Reading an antibody interface on HisIE

The antibody variable fragment studied here covered a surface of helix, strand and loop on the histidine biosynthesis bifunctional protein HisIE, where charged side chains surrounded a hydrophobic patch. All structures and binding effects described here came from computer prediction, and none from a laboratory experiment.

Target sequence: MSSPRKLTSQDLIKWDADGLVVGVIQDSKTQQVLMVGYFSKDSLKITQDTGFVTFWSRSRKEIWVKGETSGNNFKVVDIHFDCDGDALLILVTPIGPACHTGAVTCFDGQIN

Starting heavy and light chains: VH: QVQLQQPGAELVKPGASVKVSCKASGYTSNAPFIYWVKQRPGQGLEWIGRIFPVIGVVNYNQKFKGKATLTVDKSSSTAYMQLSSLTSEDSAVYYCAIRIFSDSTYYDYWGQGTSVTVSS VL: DIVMTQSQKFMSTSVGDRVSVTCKASQNIGDYLAWYQQKPGQSPKALIYSTSTRYSGVPDRFTGSGSGTDFTLTISNVQSEDLAEYFCQQQYSTLNTFGAGTKLELK

Predicted complex (target, then binder):
Amino acid sequence: MSSPRKLTSQDLIKWDADGLVVGVIQDSKTQQVLMVGYFSKDSLKITQDTGFVTFWSRSRKEIWVKGETSGNNFKVVDIHFDCDGDALLILVTPIGPACHTGAVTCFDGQIN
Amino acid sequence: QVQLQQPGAELVKPGASVKVSCKASGYTSNAPFIYWVKQRPGQGLEWIGRIFPVIGVVNYNQKFKGKATLTVDKSSSTAYMQLSSLTSEDSAVYYCAIRIFSDSTYYDYWGQGTSVTVSS
Amino acid sequence: DIVMTQSQKFMSTSVGDRVSVTCKASQNIGDYLAWYQQKPGQSPKALIYSTSTRYSGVPDRFTGSGSGTDFTLTISNVQSEDLAEYFCQQQYSTLNTFGAGTKLELK
């Protein structure tokens, strides 16, 4: 029988000093990394409850639903956490371009 | 200050439908939740469902699927709950409530309730 | 469905007393537990979320405690305005079920 503490995925998360955890957003079909953002306990709960990626915006100090204006949402497929519990991997089906620039991924820039 | 305005009463016939409004004002939040609660006379609180207006997601209590339909008109800041196929079991006070994050804390505000009476 | 049990429907108290209202969940809900107060003829008022965090404007004589399945709302130095019905609610699942309520009455 699984322990009660394993029934809440957030019990295994190592929150940083500001109460946040970083999350990597990955396309579930292509495995392309789309963007990186931060989650508070509450924004992660909203993500789990609604099935749509909801970040904590550090610059605006507020909850932010990805694509709330554009409609370019990230529909959650699955949520994983790393071995140390200090990062998330969120598998998504992206609805439209991931980046505000219109790009499929926010990681289309190159250093060189 | 936050206000949730609901009609005071609705008198309806069995088998009909009623749409209860909840007009929200006096707050700023980019991710509010609006939820609905039923209370029959002398009885406890029964959670009906929740709507997340930013993305339009609704979570229903299974007991109320097919009975209640939650919607929002963003232009008027008004939430609606439609109750269908009314019976005497649907006679109750219905509350709307909003949970918001503002000024680095959470707030939870309630309307004054709408008394729905189903009678022939 | 997660069932929330408040085993006492009524509790008698006196002004100045310390009283504890209990709530038990049918499964582990972490700390996703809220408390509400409802006075006769009024809408419910939210008191506490996340087990122990008071909403703004809630007096510090209201304290919440517990974890997992067993939760308690404690009212220290009970005032006459605290005579009301108290409901717990789990906010763990997308179905946010309430307990049946505990009515606090004056002796």

Numbering runs sequentially along each chain, and residues not marked heavy or light belong to the target. Initially, the heavy chain covered Ile46, Thr50, Phe52, Trp56, Ile63 and Val65, while the light chain lay against Thr8, Gln10, Lys41 and Lys45. Each step altered the current lead, beginning with this design.

The first step paired heavy F101Y with light D31I and greatly weakened the predicted association. Heavy Phe101 had rested against Trp56, and light Asp31 had formed a salt bridge with Lys41. Tyrosine added a hydroxyl and isoleucine removed a charge, but no reliable binding arrangement emerged to show their contacts.

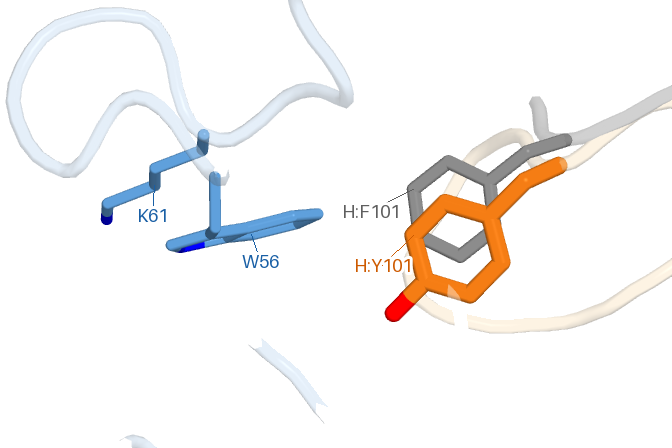
Heavy F101Y is overlaid on the earlier pose near Trp56 and Lys61, with the old side chain gray, the new orange and target residues blue. The close-ups each come from a single predicted structure, whose polar contacts are dashed; the text follows the consensus of the predictions, so the two can differ.

With light Y32T and Q91M, the binder was expected to be far less able to bind. Light Tyr32 had hydrogen-bonded to Gln10 and lain against Lys41 and Lys45, while the light Gln91 backbone bonded to Lys45. The variant could not be placed with confidence. Threonine may have been too short to replace the ring.

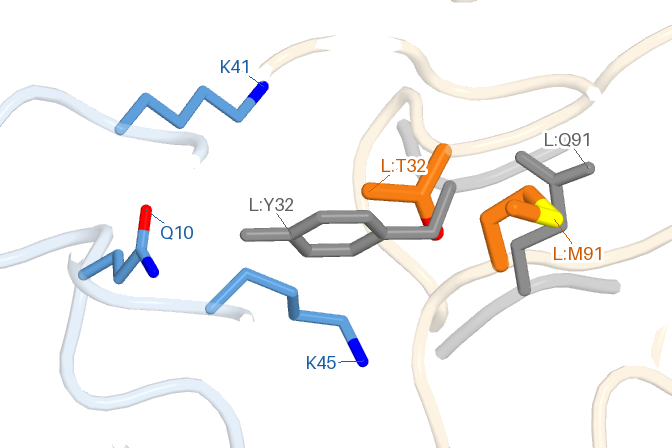
Light Y32T and Q91M are overlaid on the earlier pose beside Gln10, Lys41 and Lys45.

Next came heavy I55F and S102K, whose predicted binding surpassed that of the current lead. Heavy Ile55 had touched only target Phe52, whereas phenylalanine also reached Val65, Gly67, Glu68 and Asn73, although neighbouring binder residues lost some contacts. Heavy position 102 made no lasting contact before or after, so the broader ring was the likelier cause. Both replacements were carried forward.

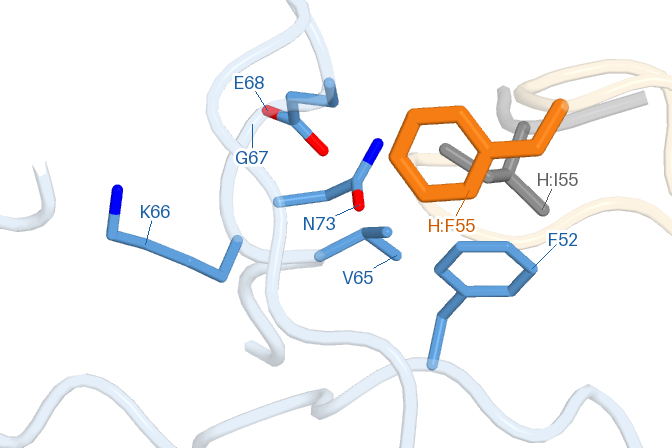
Heavy I55F is shown with target Phe52, Val65, Gly67, Glu68 and Asn73.

I'd call the following pair, heavy D103G and S104R, a predicted winner for binding. Heavy Asp103 had lacked a stable partner, and heavy Ser104 had only grazed Trp56. Now the glycine backbone hydrogen-bonded to Glu62, while arginine lay against Trp56 and bonded to the Asp18 backbone. A more flexible, less negative loop plausibly suited these acidic surroundings. Both joined the current lead.

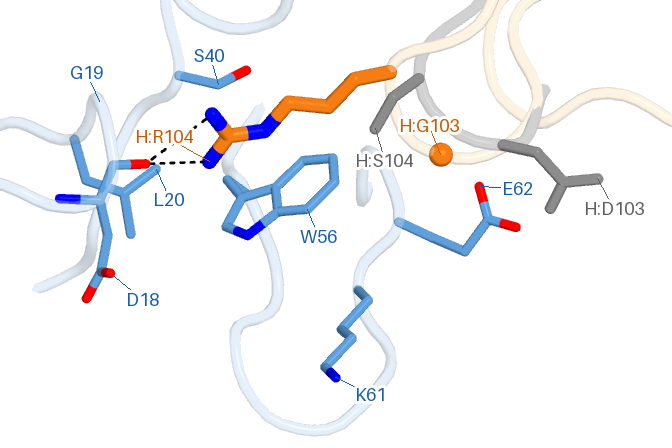
Heavy D103G and S104R are shown with Asp18, Trp56 and Glu62.

Introduced together, heavy R50Y and light S93N were a severe setback for computed binding. Heavy Arg50 had formed a salt bridge with Asp49, which neutral tyrosine could not supply, and light Ser93 had merely brushed Lys45. The modelled complex was too uncertain to interpret, though the lost charge was a reasonable suspect.

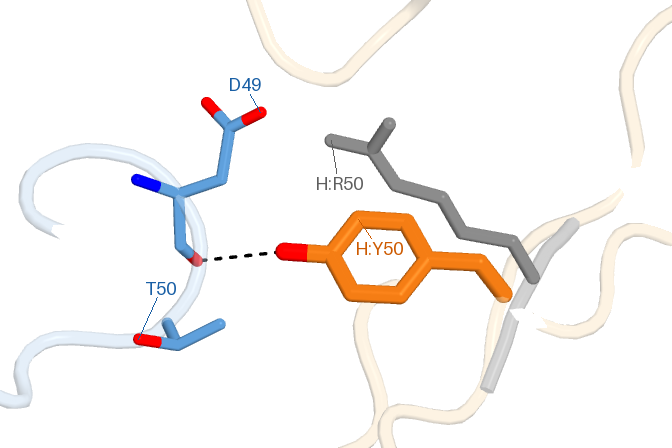
Heavy R50Y is shown with Asp49 and Thr50.

Relative to the current lead, heavy V54F with R104E weakened the predicted association. Phenylalanine kept the valine's contact with Glu68 and added Val65. Glutamate still met Trp56 but lost the arginine's bond to Asp18, and the bond from heavy Gly103 to Glu62 also disappeared. Negative charge near these acidic residues probably outweighed any added packing.

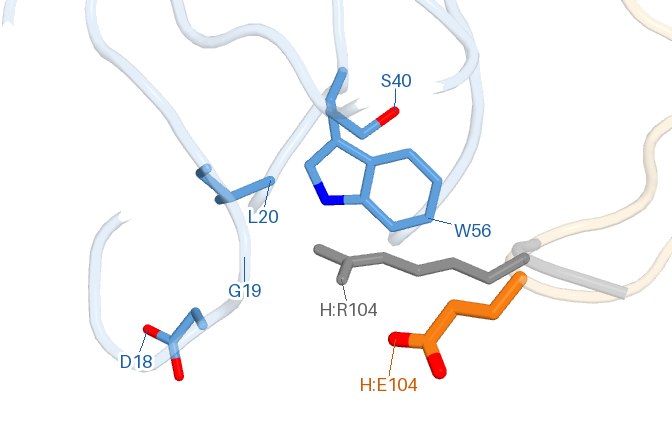
Heavy R104E is shown with Asp18 and Trp56.

The variant combining heavy R50Y and F101L was expected to bind much less well. Tyrosine exchanged the Asp49 salt bridge for a hydrogen bond to that residue's backbone. Heavy Phe101 by now touched Asp42, Ile46 and Ile63, and the smaller leucine lost Ile46. Both pairs containing heavy R50Y had thus fared badly, suggesting that the charge mattered, although it was never removed alone.

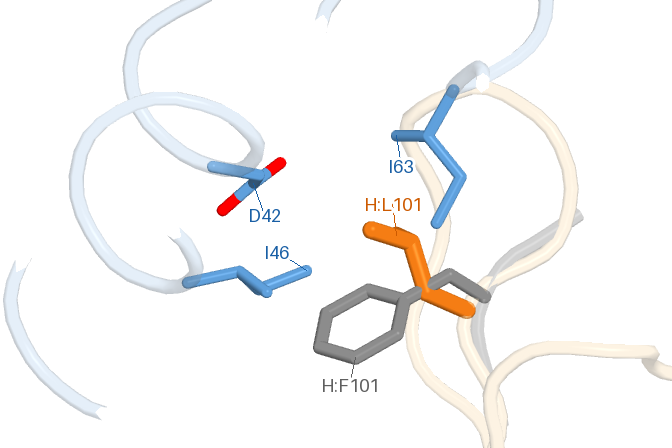
Heavy F101L is shown with Asp42, Ile46 and Ile63.

With heavy F52Y and G103V, modelled binding trailed far behind the current lead. The tyrosine kept Thr50 and added Ile46. Valine touched Trp56 but gave up the glycine's backbone bond to Glu62, and heavy Arg104 lost its own contact with Trp56. The branched side chain may have crowded the loop.

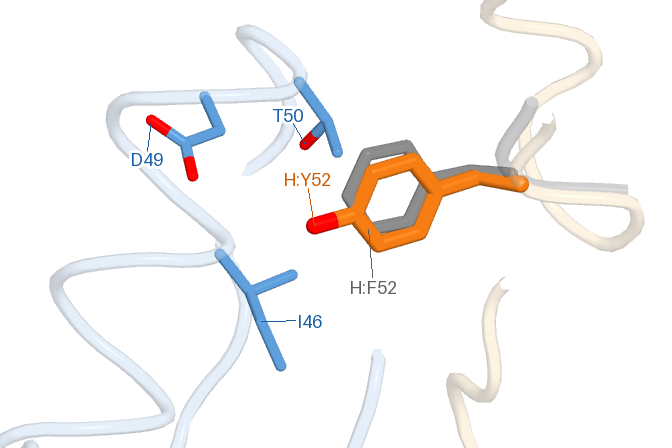
Heavy F52Y is shown with Ile46, Asp49 and Thr50.

I'd count heavy G56D with Y106Q as a predicted gain in binding. Heavy position 56 had no persistent contact either way, and glutamine touched and hydrogen-bonded to Asp42 just as tyrosine had. The ring was apparently dispensable, but the contacts did not explain the improvement. Both replacements were kept.

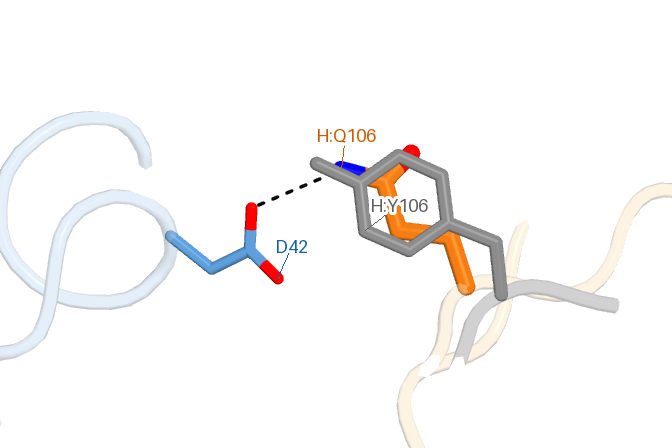
Heavy Y106Q is shown with Asp42.

Introduced into this new lead, heavy V54A and F101Y were roughly neutral for predicted binding. Alanine retained little of the valine's contact with Glu68, while tyrosine kept Asp42, Ile46 and Ile63. Nearby, heavy Ala31 and Phe55 took over contact with Ile46 from heavy Phe33 and Phe52, perhaps balancing the losses. The lead stayed unchanged.

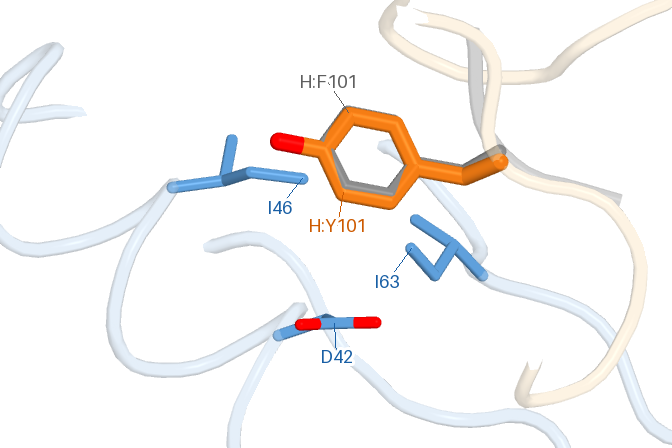
Heavy F101Y is shown with Asp42, Ile46 and Ile63.

Heavy V54A with light G30N did not appreciably alter the computed association. Alanine again drew back from Glu68, with the same reshuffling around Ile46. Light Gly30 had skimmed Thr8, and asparagine instead met Asp11. Both positions seemed tolerant of these modest changes, and neither was adopted.

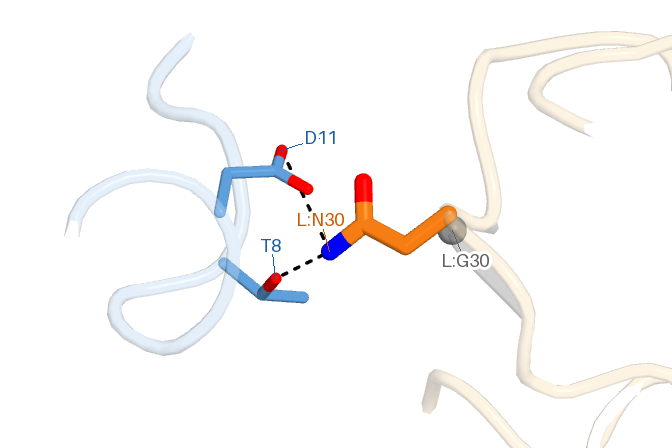
Light G30N is shown with Thr8 and Asp11.

Heavy F55Y and F101M were expected to leave the binder far less able to bind. The phenylalanines had covered target Phe52, Val65, Gly67 and Asn73 on one side, and Asp42, Ile46 and Ile63 on the other. No dependable complex was obtained, so an ill-fitting hydroxyl and a missing ring both remained possible explanations.

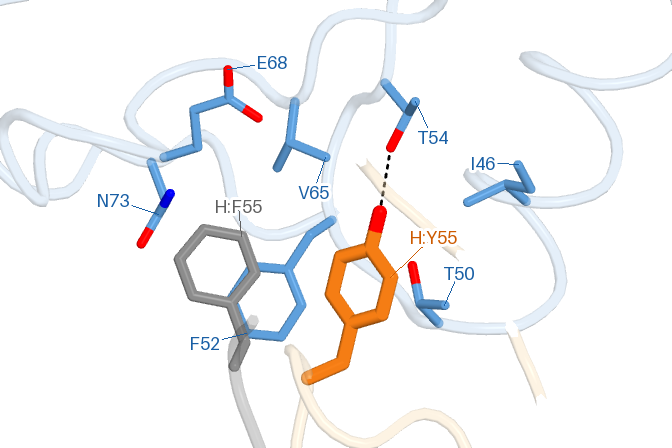
Heavy F55Y is shown with target Phe52, Val65 and Asn73.

For heavy G103F with light D31G, predicted binding fell well short of the current lead. Phenylalanine leaned on Lys61 in place of the backbone bond to Glu62, and the light-chain salt bridge with Lys41 vanished. The binder also shifted, with heavy Phe33 and Phe52 losing Ile46. Either replacement could have disturbed the fit.

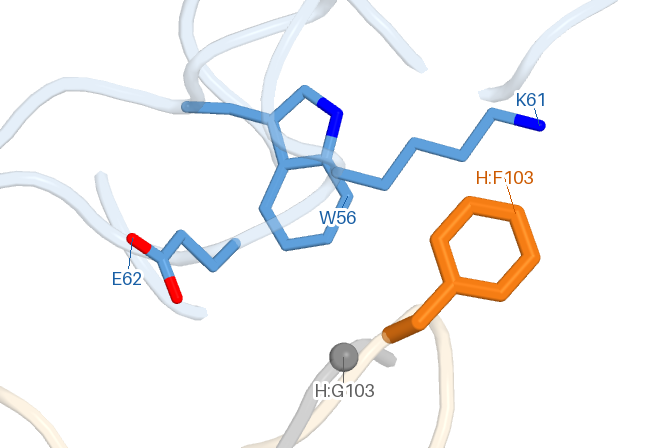
Heavy G103F is shown with Trp56, Lys61 and Glu62.

I'd call heavy F101Y with light G30N about neutral for modelled binding, and the lead stood. Tyrosine again preserved the phenylalanine's contacts, while asparagine traded a faint touch on Thr8 for one on Asp11. This tolerance of tyrosine pointed to light D31I as the problem in the first step, although the surrounding loop had since changed.

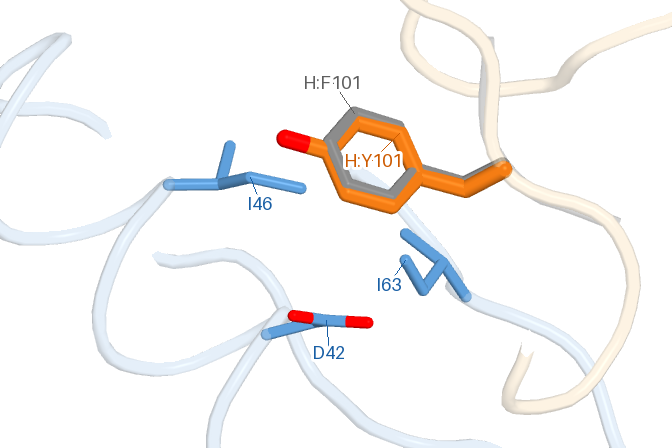
Heavy F101Y is shown beside Asp42, Ile46 and Ile63.

Together, heavy G103W and light Y32W were a major setback for predicted binding. The heavy-chain tryptophan met Lys61 and forfeited the Glu62 bond. The light-chain tryptophan still covered Gln10, Lys41 and Lys45 but lacked the tyrosine's hydrogen bond to Gln10. Added bulk apparently could not make up for these polar links.

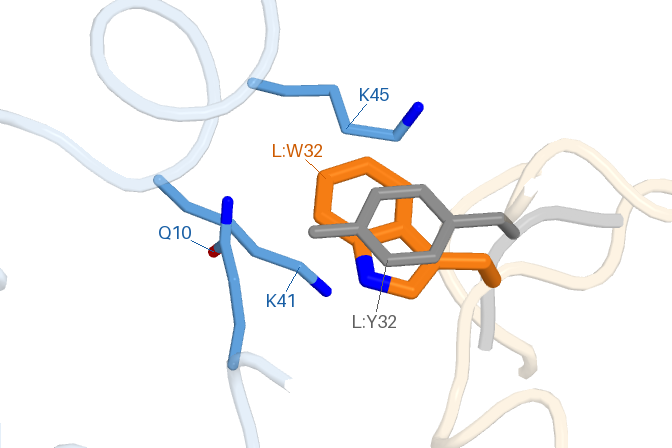
Light Y32W is shown with Gln10, Lys41 and Lys45.

Compared with the current lead, heavy F55G and light Y92V weakened the predicted association. Glycine abandoned Val65, Gly67 and Asn73 and scarcely reached target Phe52, though heavy Val54 partly filled in. Valine kept the light-chain backbone bond to Lys45 but lost Thr8, and heavy Gln106 lost its bond to Asp42. Reduced aromatic coverage was a plausible cause.

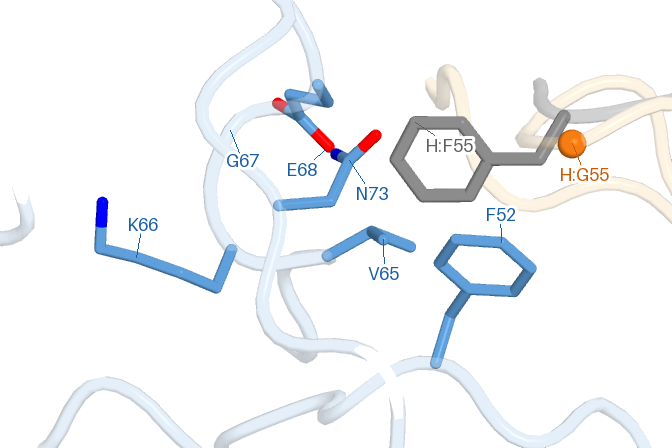
Heavy F55G is shown with target Phe52, Val65, Gly67 and Asn73.

The best design overall carried heavy I55F, G56D, S102K, D103G, S104R and Y106Q, with the light chain unchanged. It was predicted to bind far better than the starting design, through a confidently modelled interface.

Final sequences: VH: QVQLQQPGAELVKPGASVKVSCKASGYTSNAPFIYWVKQRPGQGLEWIGRIFPVFDVVNYNQKFKGKATLTVDKSSSTAYMQLSSLTSEDSAVYYCAIRIFKGRTQYDYWGQGTSVTVSS VL: DIVMTQSQKFMSTSVGDRVSVTCKASQNIGDYLAWYQQKPGQSPKALIYSTSTRYSGVPDRFTGSGSGTDFTLTISNVQSEDLAEYFCQQQYSTLNTFGAGTKLELK

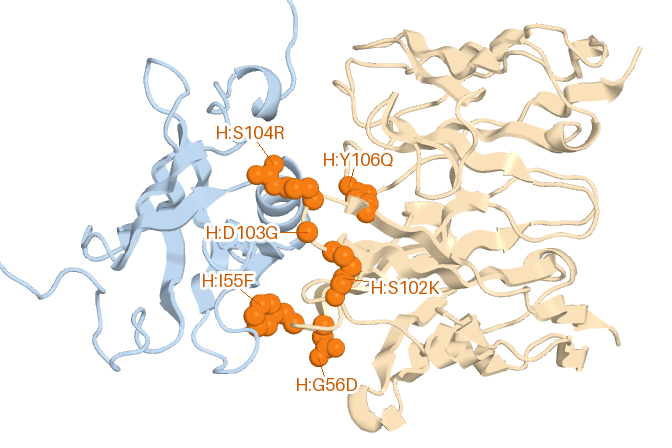
The whole final complex shows the target in pale blue, the binder in pale orange and the changed side chains as orange spheres.

Because replacements came in pairs, the preferences of single positions remained inferences. Over the hydrophobic patch, the predictions favored aromatic rings: phenylalanine at heavy 55 against target Phe52 and Val65, and phenylalanine or tyrosine at heavy 101 against Ile46 and Ile63, with heavy Phe33 and Phe52 retained alongside. Around it they favored complementary polar groups: heavy Arg50 for Asp49, light Asp31 for Lys41, light Tyr32 for Gln10, heavy Gln106 for Asp42, and heavy Arg104 for Trp56 and the Asp18 backbone. Glycine at heavy 103 went with a backbone bond to Glu62, and the backbones of light 91 and 92 held Lys45.

Alanine at heavy 54 and asparagine at light 30 appeared tolerable. The predictions argued against removing either salt bridge, putting bulk at heavy 103, placing negative charge at heavy 104, or giving up the rings at heavy 55, heavy 101 and light 32.